# A nanobody against the winged helix domain of an Apophysomyces homologous-pairing protein 2

The target, a winged helix domain-containing protein from Apophysomyces: MSTAGRNVVQYLIAKHGPLTTKSLATYIPQYQAELISKSHLKTRILSSLEEDAILYKKIEHEPSKIEGLLPQEKKEARVWVWRFIDPSKIESYACLNDSQLKQD

The starting nanobody (VHH): QVQLQESGGGLVQAGGSLRLSCAASGRTDSIDLMAWFRQTPGKEREFVAAIILRDGKTLYADSVKGRLTISRGNAKNTVSLQMNVLKPDDTAVYYCAADILASVGWEYYWGQGTQVTVSS

The two are predicted to dock like this:
Amino acid sequence: MSTAGRNVVQYLIAKHGPLTTKSLATYIPQYQAELISKSHLKTRILSSLEEDAILYKKIEHEPSKIEGLLPQEKKEARVWVWRFIDPSKIESYACLNDSQLKQD
Amino acid sequence: QVQLQESGGGLVQAGGSLRLSCAASGRTDSIDLMAWFRQTPGKEREFVAAIILRDGKTLYADSVKGRLTISRGNAKNTVSLQMNVLKPDDTAVYYCAADILASVGWEYYWGQGTQVTVSS
Repeated sequence: MSTAGRNVVQYLIAKHGPLTTKSLATYIPQYQAELISKSHLKTRILSSLEEDAILYKKIEHEPSKIEGLLPQEKKEARVWVWRFIDPSKIESYACLNDSQLKQD
Repeated sequence: QVQLQESGGGLVQAGGSLRLSCAASGRTDSIDLMAWFRQTPGKEREFVAAIILRDGKTLYADSVKGRLTISRGNAKNTVSLQMNVLKPDDTAVYYCAADILASVGWEYYWGQGTQVTVSS
């Protein structure tokens, strides 16, 4: 299993905050070699990150989807997102560059 | 809002066992995940184990798989960490943590910690 796809997902969530599987999939054209397909993202990359206790799913918001919303609208915008179990790694993953993402 | 109290720490010889417990109080109906972290002096706090309360799914750091077991306790809103075949490297302060359903951000609620010391 390629580590590059795992690093891309960790980078995206660290950079943008918690994301749905659908939102992660919108990055496949940009990271085609690493993420491969929506099926590979779901069944190989996200599954392995969950098994390794790096990510888990919870009901919450994607930060970019709630800007400007009223409290009731935010409550209705809650979705299942992927987030880090251990927040101490977020800063390091948010600072990765393309050469680091494509080598692992 | 949520308060966490750890218990069960102590001194044990290598190869021995301990059972830690964490009780949650306050607004506990929204807790989605309870977890254990540990910290040795001079190092960052590291993840040990978690249980997702809605379905009972457990997650473990690789360093503890097969030796440490997280489970629900007998009392409401209590989790336990059964620690077997303890090694000196397991010496640390163990912290209970809780995340709530539909919260935003990265912050957990944290307990005060309980010391586990494993002598060789």

The site centres on the target's strand residues Tyr56, Lys58, Ile59 and Arg83. Around them lie helical Glu50, the stretch from Phe84 to Ile90, and a loop carrying Gly17 and Pro18. Residues are numbered sequentially along each chain, not by an antibody scheme. All structures and binding effects here come from computation, not experiment.

## Tyr56 and the Ile85 edge

The first step, Leu33Lys + Ile52Leu, changes two binder residues, in CDR1 and CDR2, that both rest against the target's Tyr56. Computed binding goes down sharply, and the complex has no reliable pose. A charged amine probably suits this aromatic patch poorly, though the reshaped side chain at 52 may share the blame.

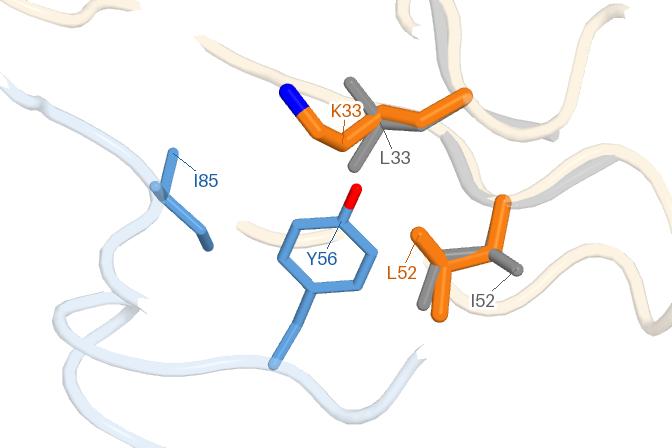
Leu33Lys + Ile52Leu laid onto the earlier pose, with old side chains gray, new ones orange, and target residues Tyr56 and Ile85 blue. Throughout, dashed lines are the polar contacts of just the one model drawn; some don't hold up in repeat predictions, and the text doesn't count them.

Tyr108Phe takes the hydroxyl off a CDR3 residue that hydrogen-bonds to the backbone of target Ile85 and lies against Pro87. The variant ranks worse. Its ring still meets Ile85 and Pro87, but the hydrogen bond is gone, as is the contact between framework Phe47 and target Asp86. The hydroxyl seems to help anchor this edge.

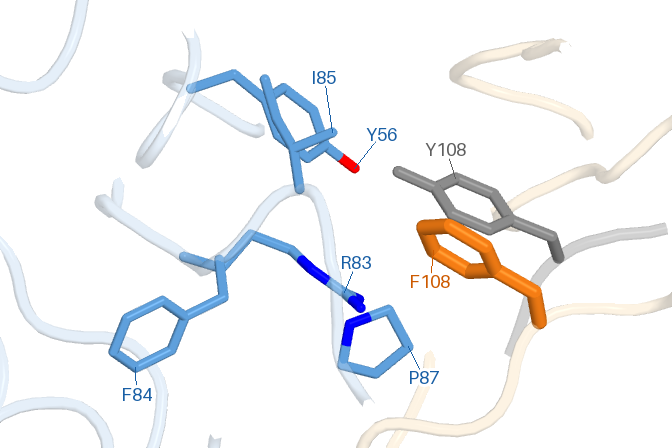
Tyr108Phe beside target Arg83, Ile85 and Pro87.

Ser103Gly + Tyr108Arg replaces the same tyrosine along with a CDR3 serine that hydrogen-bonds to target Lys58. The pair is predicted to impair binding severely, and no dependable model emerges. Glycine has no hydroxyl to offer, and arginine brings positive charge near the target's Arg83; either could matter.

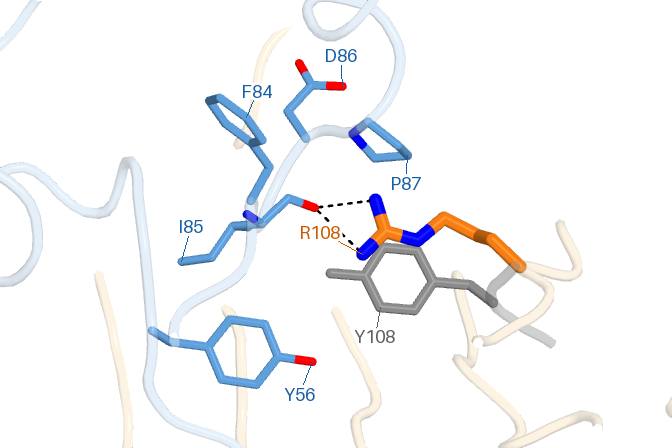
Tyr108Arg with target Tyr56, Ile85, Asp86 and Pro87.

## Lys58, Arg83 and the CDR2 flank

Next comes Arg54Lys + Asp99Glu. In CDR2, Arg54 hydrogen-bonds to the backbone of target Lys57 and leans on Trp80. In CDR3, Asp99 hydrogen-bonds to target Tyr56 and forms salt bridges with Lys58 and Arg83. The design ranks far worse, with its placement uncertain. Both charges are conserved, which suggests that side-chain shape matters at one or both positions.

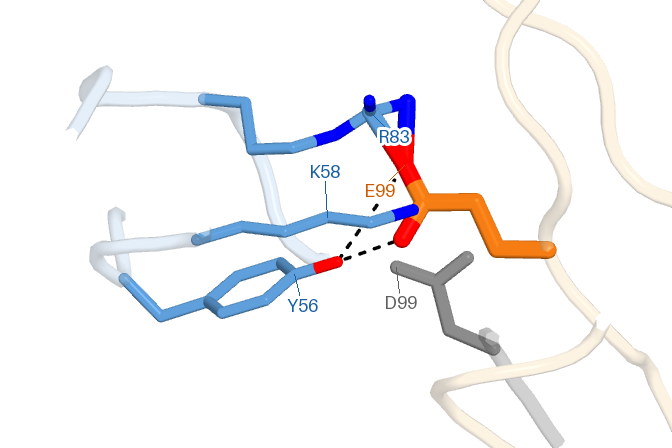
Asp99Glu among target Tyr56, Lys58 and Arg83.

Arg54Lys + Asp99Leu + Tyr108Phe combines changes at the Trp80 contact, the double salt bridge and the Ile85 hydrogen bond. Predicted binding is much worse, and the nanobody finds no settled position. Leucine would leave two positive target side chains without their partner, on top of the missing tyrosine hydroxyl.

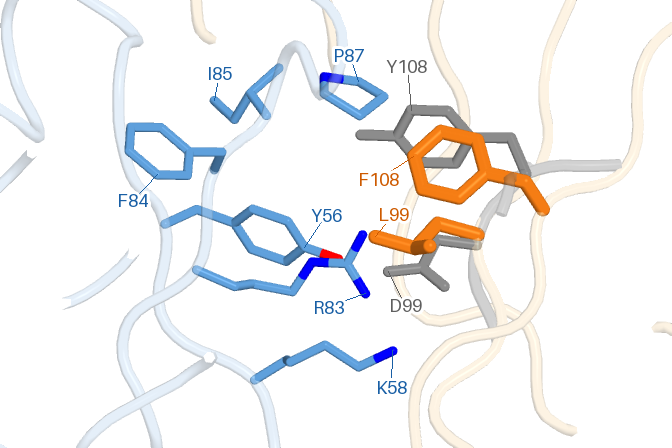
Tyr108Phe and Asp99Leu laid onto the earlier pose, near target Lys58, Arg83 and Ile85.

Arg54Phe + Leu59Gln + Tyr108Leu again alters the residues at Trp80 and the Ile85 backbone, and adds CDR2 Leu59, which sits against target Ala53 and Ile85. Computed binding falls a long way, with no trustworthy pose. Two hydrogen-bonding side chains disappear and a nonpolar one turns polar, so no single cause can be assigned.

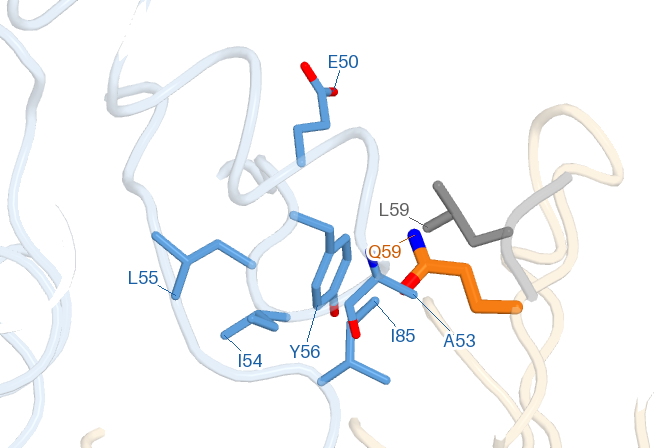
Leu59Gln near target Glu50, Ala53, Tyr56 and Ile85.

Arg54Glu + Trp106Asp reverses the charge beside target Trp80 and replaces a CDR3 tryptophan that spans Gly17, Pro18, Arg83, Phe84 and Ile90. This design ranks worse. Glu54 only grazes Trp80, Asp106 reaches just Ile90, and the binder's Phe47 leaves Asp86. A small carboxylate presumably cannot cover the indole's broad, largely nonpolar footprint, although the change at 54 may contribute.

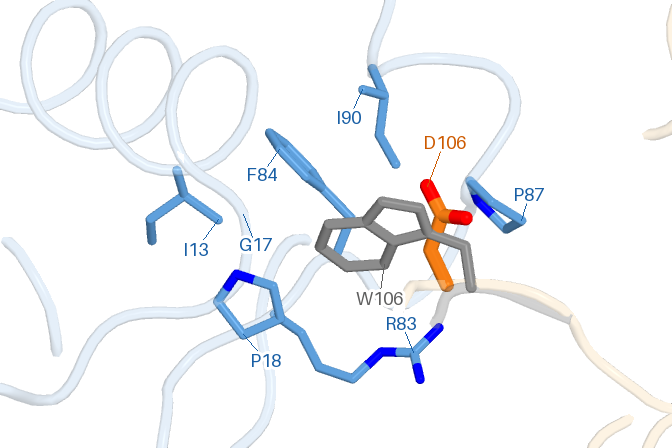
Trp106Asp facing target Gly17, Pro18, Arg83, Phe84 and Ile90.

In Lys57Arg + Asp99Leu, the binder's Lys57, which pairs with target Glu50, changes together with the aspartate bridging Lys58 and Arg83. The variant is predicted to bind far worse and cannot be placed with confidence. Arginine could in principle still pair with Glu50, making the lost carboxylate the likelier cause.

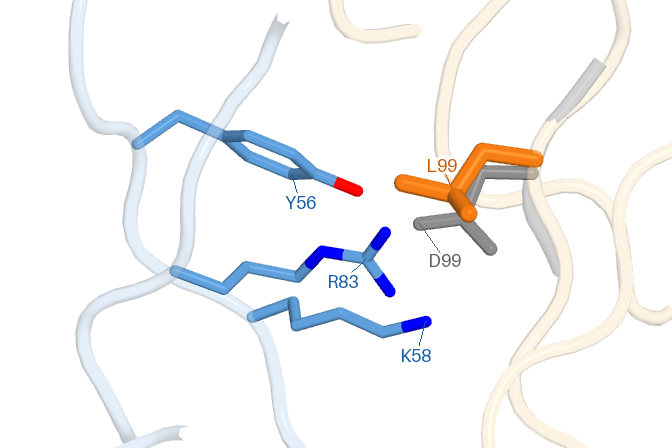
Asp99Leu laid onto the earlier pose, with target Tyr56, Lys58 and Arg83.

## CDR3 along the strand and the residues around Tyr56

Gly105Arg adds a side chain where the binder's backbone hydrogen-bonds to target Arg83. The ranking is essentially unchanged. Arg105 makes no lasting contact, and the binder's Leu101 and Ala102 lose their hold on target Ile59. The contacts do not explain why this costs so little.

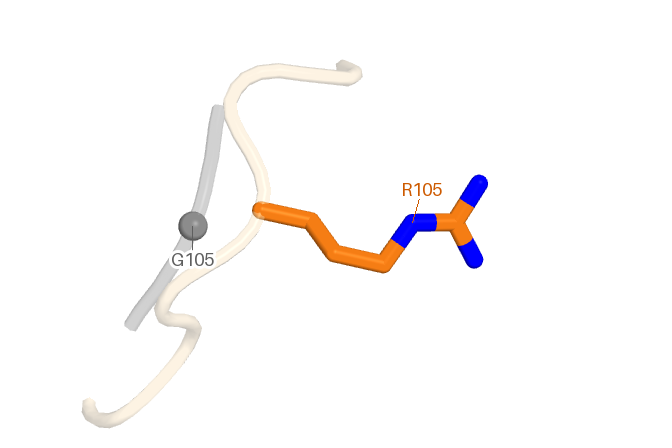
Gly105Arg, with no target residue close enough to be drawn.

Leu33Gly + Leu59Val shrinks two binder leucines, one on target Tyr56 and the other on Ala53 and Ile85. Computed binding drops steeply, leaving no reliable structure. Both replacements remove nonpolar bulk from neighbouring patches, which would plausibly leave gaps.

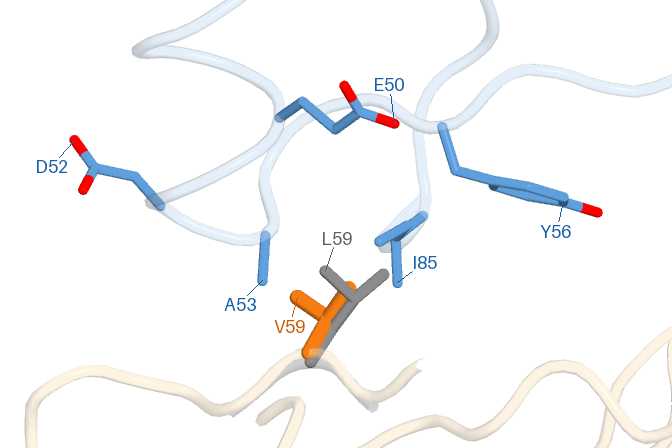
Leu59Val laid onto the earlier pose, near target Ala53, Tyr56 and Ile85.

The next step is Gly56Asp + Leu101Gly + Ala102Gly. The binder's Gly56 has no stable contact, Leu101 lies on target Ile59, and Ala102 touches Arg78 and shares a backbone hydrogen bond with Ile59. The combination ranks better and becomes the current lead.

Asp56 still makes no steady contact, Gly101 brushes target Lys58 and Glu60, and the Gly102 backbone bonds to Glu60. The binder's Asp32 gains a salt bridge to Lys58 and Asp99 packs against Arg83, while Ile100 and Ser103 lose their hydrogen bonds to Lys58. A more flexible CDR3 may settle differently along the strand, but no replacement can be credited alone.

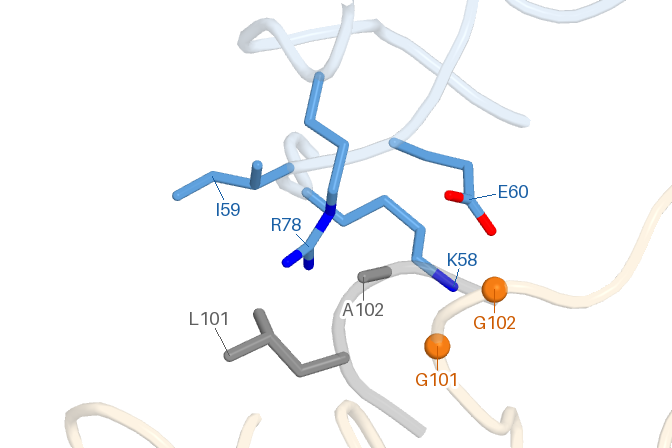
Leu101Gly and Ala102Gly along target Lys58, Ile59, Glu60 and Arg78.

On this new background, Leu33Val shortens the CDR1 side chain resting on target Tyr56. That alone is predicted to impair binding greatly, and the pose becomes uncertain. Valine is still hydrophobic, so leucine's reach and shape appear to be what counts.

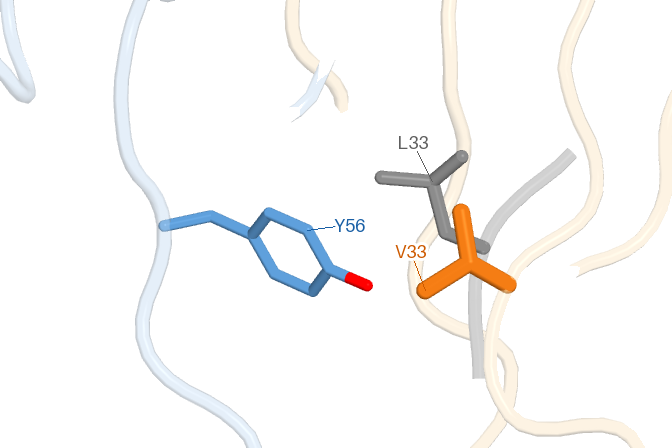
Leu33Val next to target Tyr56.

Asp99Glu, now by itself, adds a methylene to the residue that engages target Tyr56, Lys58 and Arg83. It ranks far worse than the current lead. Glutamate keeps all three partners, so the local contacts do not account for the loss. Elsewhere, the binder's Asp62 comes close to the like-charged target Asp52, Arg54 leaves Trp80, and Val104 meets Pro63. The longer side chain may keep its salt bridges only by displacing the nanobody.

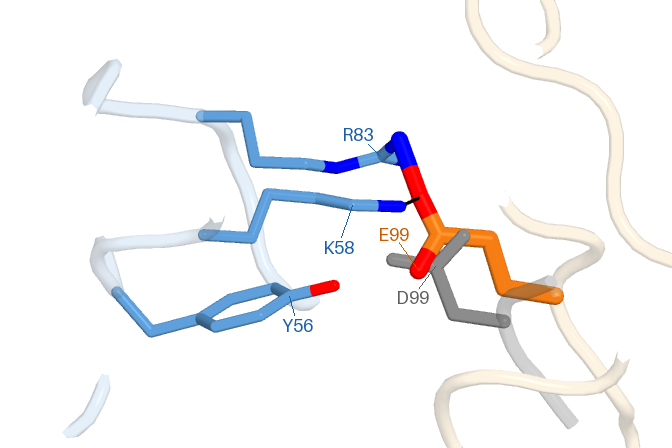
Asp99Glu between target Tyr56, Lys58 and Arg83.

Asp32Leu + Gly101Thr replaces the CDR1 aspartate paired with target Lys58 and the glycine that skims Lys58 and Glu60. Computed binding goes up, and both replacements are carried into the current lead. Leu32 packs against target Lys58 and Ile59, while Thr101 hydrogen-bonds to the Ile59 backbone and rests on His61. The binder's Phe37 also gains Pro87, and Asp99 packs against Tyr56 and Lys58. Together these contacts seem to outweigh the lost salt bridge, perhaps because Asp99 already supplies a countercharge to Lys58.

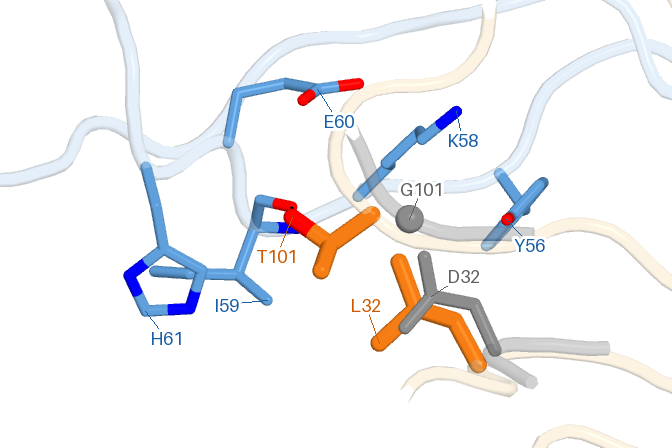
Asp32Leu + Gly101Thr beside target Lys58, Ile59, Glu60 and His61.

## The Lys58 rim and the Ala53–Tyr56 surface

Ser103Tyr + Tyr108Lys changes a serine that, in the current lead, again hydrogen-bonds to target Lys58, and the tyrosine that lies on Arg83, Ile85 and Pro87 and bonds to the Ile85 backbone. The result ranks far worse and yields no convincing pose. A ring may be too bulky at 103, and lysine at 108 gives up aromatic packing while bringing positive charge near Arg83.

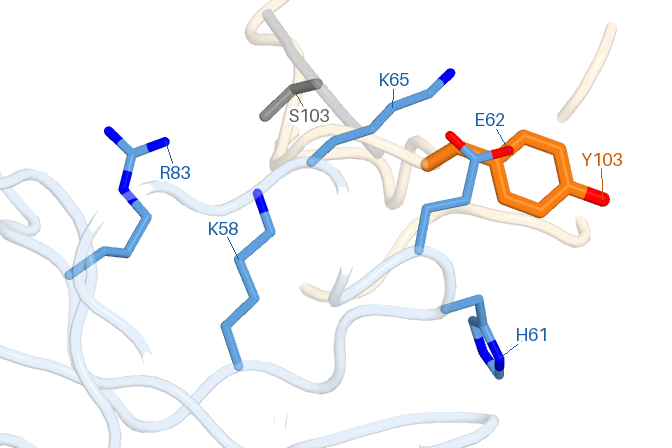
Ser103Tyr laid onto the earlier pose, near target Lys58, His61 and Arg83.

Leu59Phe enlarges a CDR2 residue that by now touches only target Ala53. It is predicted to improve binding and joins the current lead. The ring spreads across target Glu50, Ala53, Tyr56 and Ile85, and the binder's Lys57 now packs against Glu50, though Asp99 loses its packing on Tyr56. Phenylalanine apparently fills space that leucine left open, consistent with the poor showing of the variants containing valine or glutamine here.

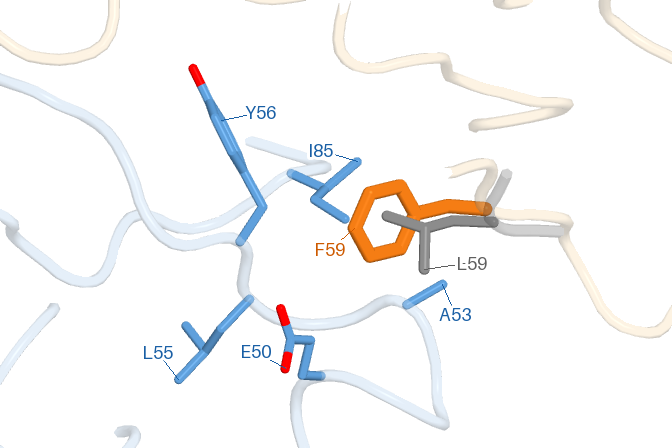
Leu59Phe against target Glu50, Ala53, Tyr56 and Ile85.

Leu33Ala cuts the binder's side chain on target Tyr56 back to a methyl group. The design is predicted to bind far worse, with no well-defined pose. As with valine, the likely problem is too little reach to cover the ring.

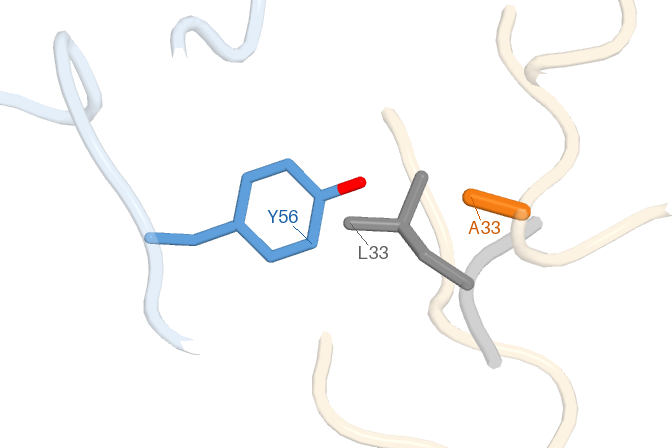
Leu33Ala next to target Tyr56.

## The interface as a whole

The best design is the one made at the Leu59Phe step. Relative to the start it carries Asp32Leu + Gly56Asp + Leu59Phe + Leu101Thr + Ala102Gly. It ranks far better, and its interface is modelled with confidence.

Its sequence: QVQLQESGGGLVQAGGSLRLSCAASGRTDSILLMAWFRQTPGKEREFVAAIILRDDKTFYADSVKGRLTISRGNAKNTVSLQMNVLKPDDTAVYYCAADITGSVGWEYYWGQGTQVTVSS

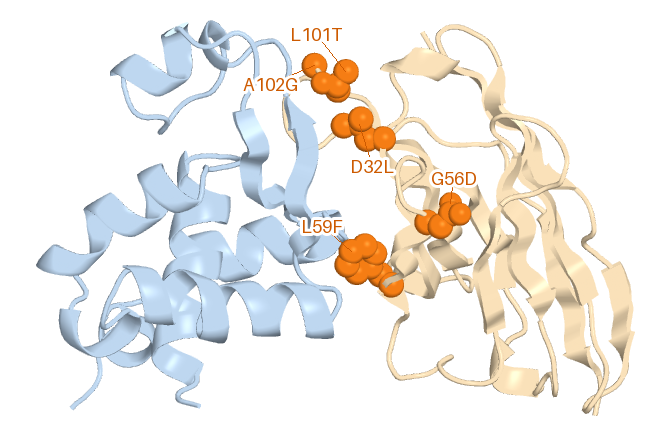
The final complex, with the target pale blue, the binder pale orange, and side chains that differ from the start as orange spheres.

The predictions favor a nonpolar cover over the target's Tyr56, made of leucine at binder position 33, the original Ile52, and phenylalanine at 59 extending to Ala53 and Ile85. They favor a short carboxylate, Asp99, between target Lys58 and Arg83. At the Ile85 edge they favor Tyr108 with its hydroxyl and, less cleanly tested, Trp106 across the patch from Pro18 to Ile90.

Along the target strand from Lys58 to His61, the preferred combination is Leu32, Thr101 and Gly102, which supplies packing and hydrogen bonds involving the backbone. Binder Lys57 and Ser103 keep polar contacts with Glu50 and Lys58, though neither was tested alone. The predictions argue against shortening 33, lengthening 99 or removing its charge, and giving up the aromatic side chains at 106 and 108. Even replacements that look conservative can be costly in the modelled core of this interface.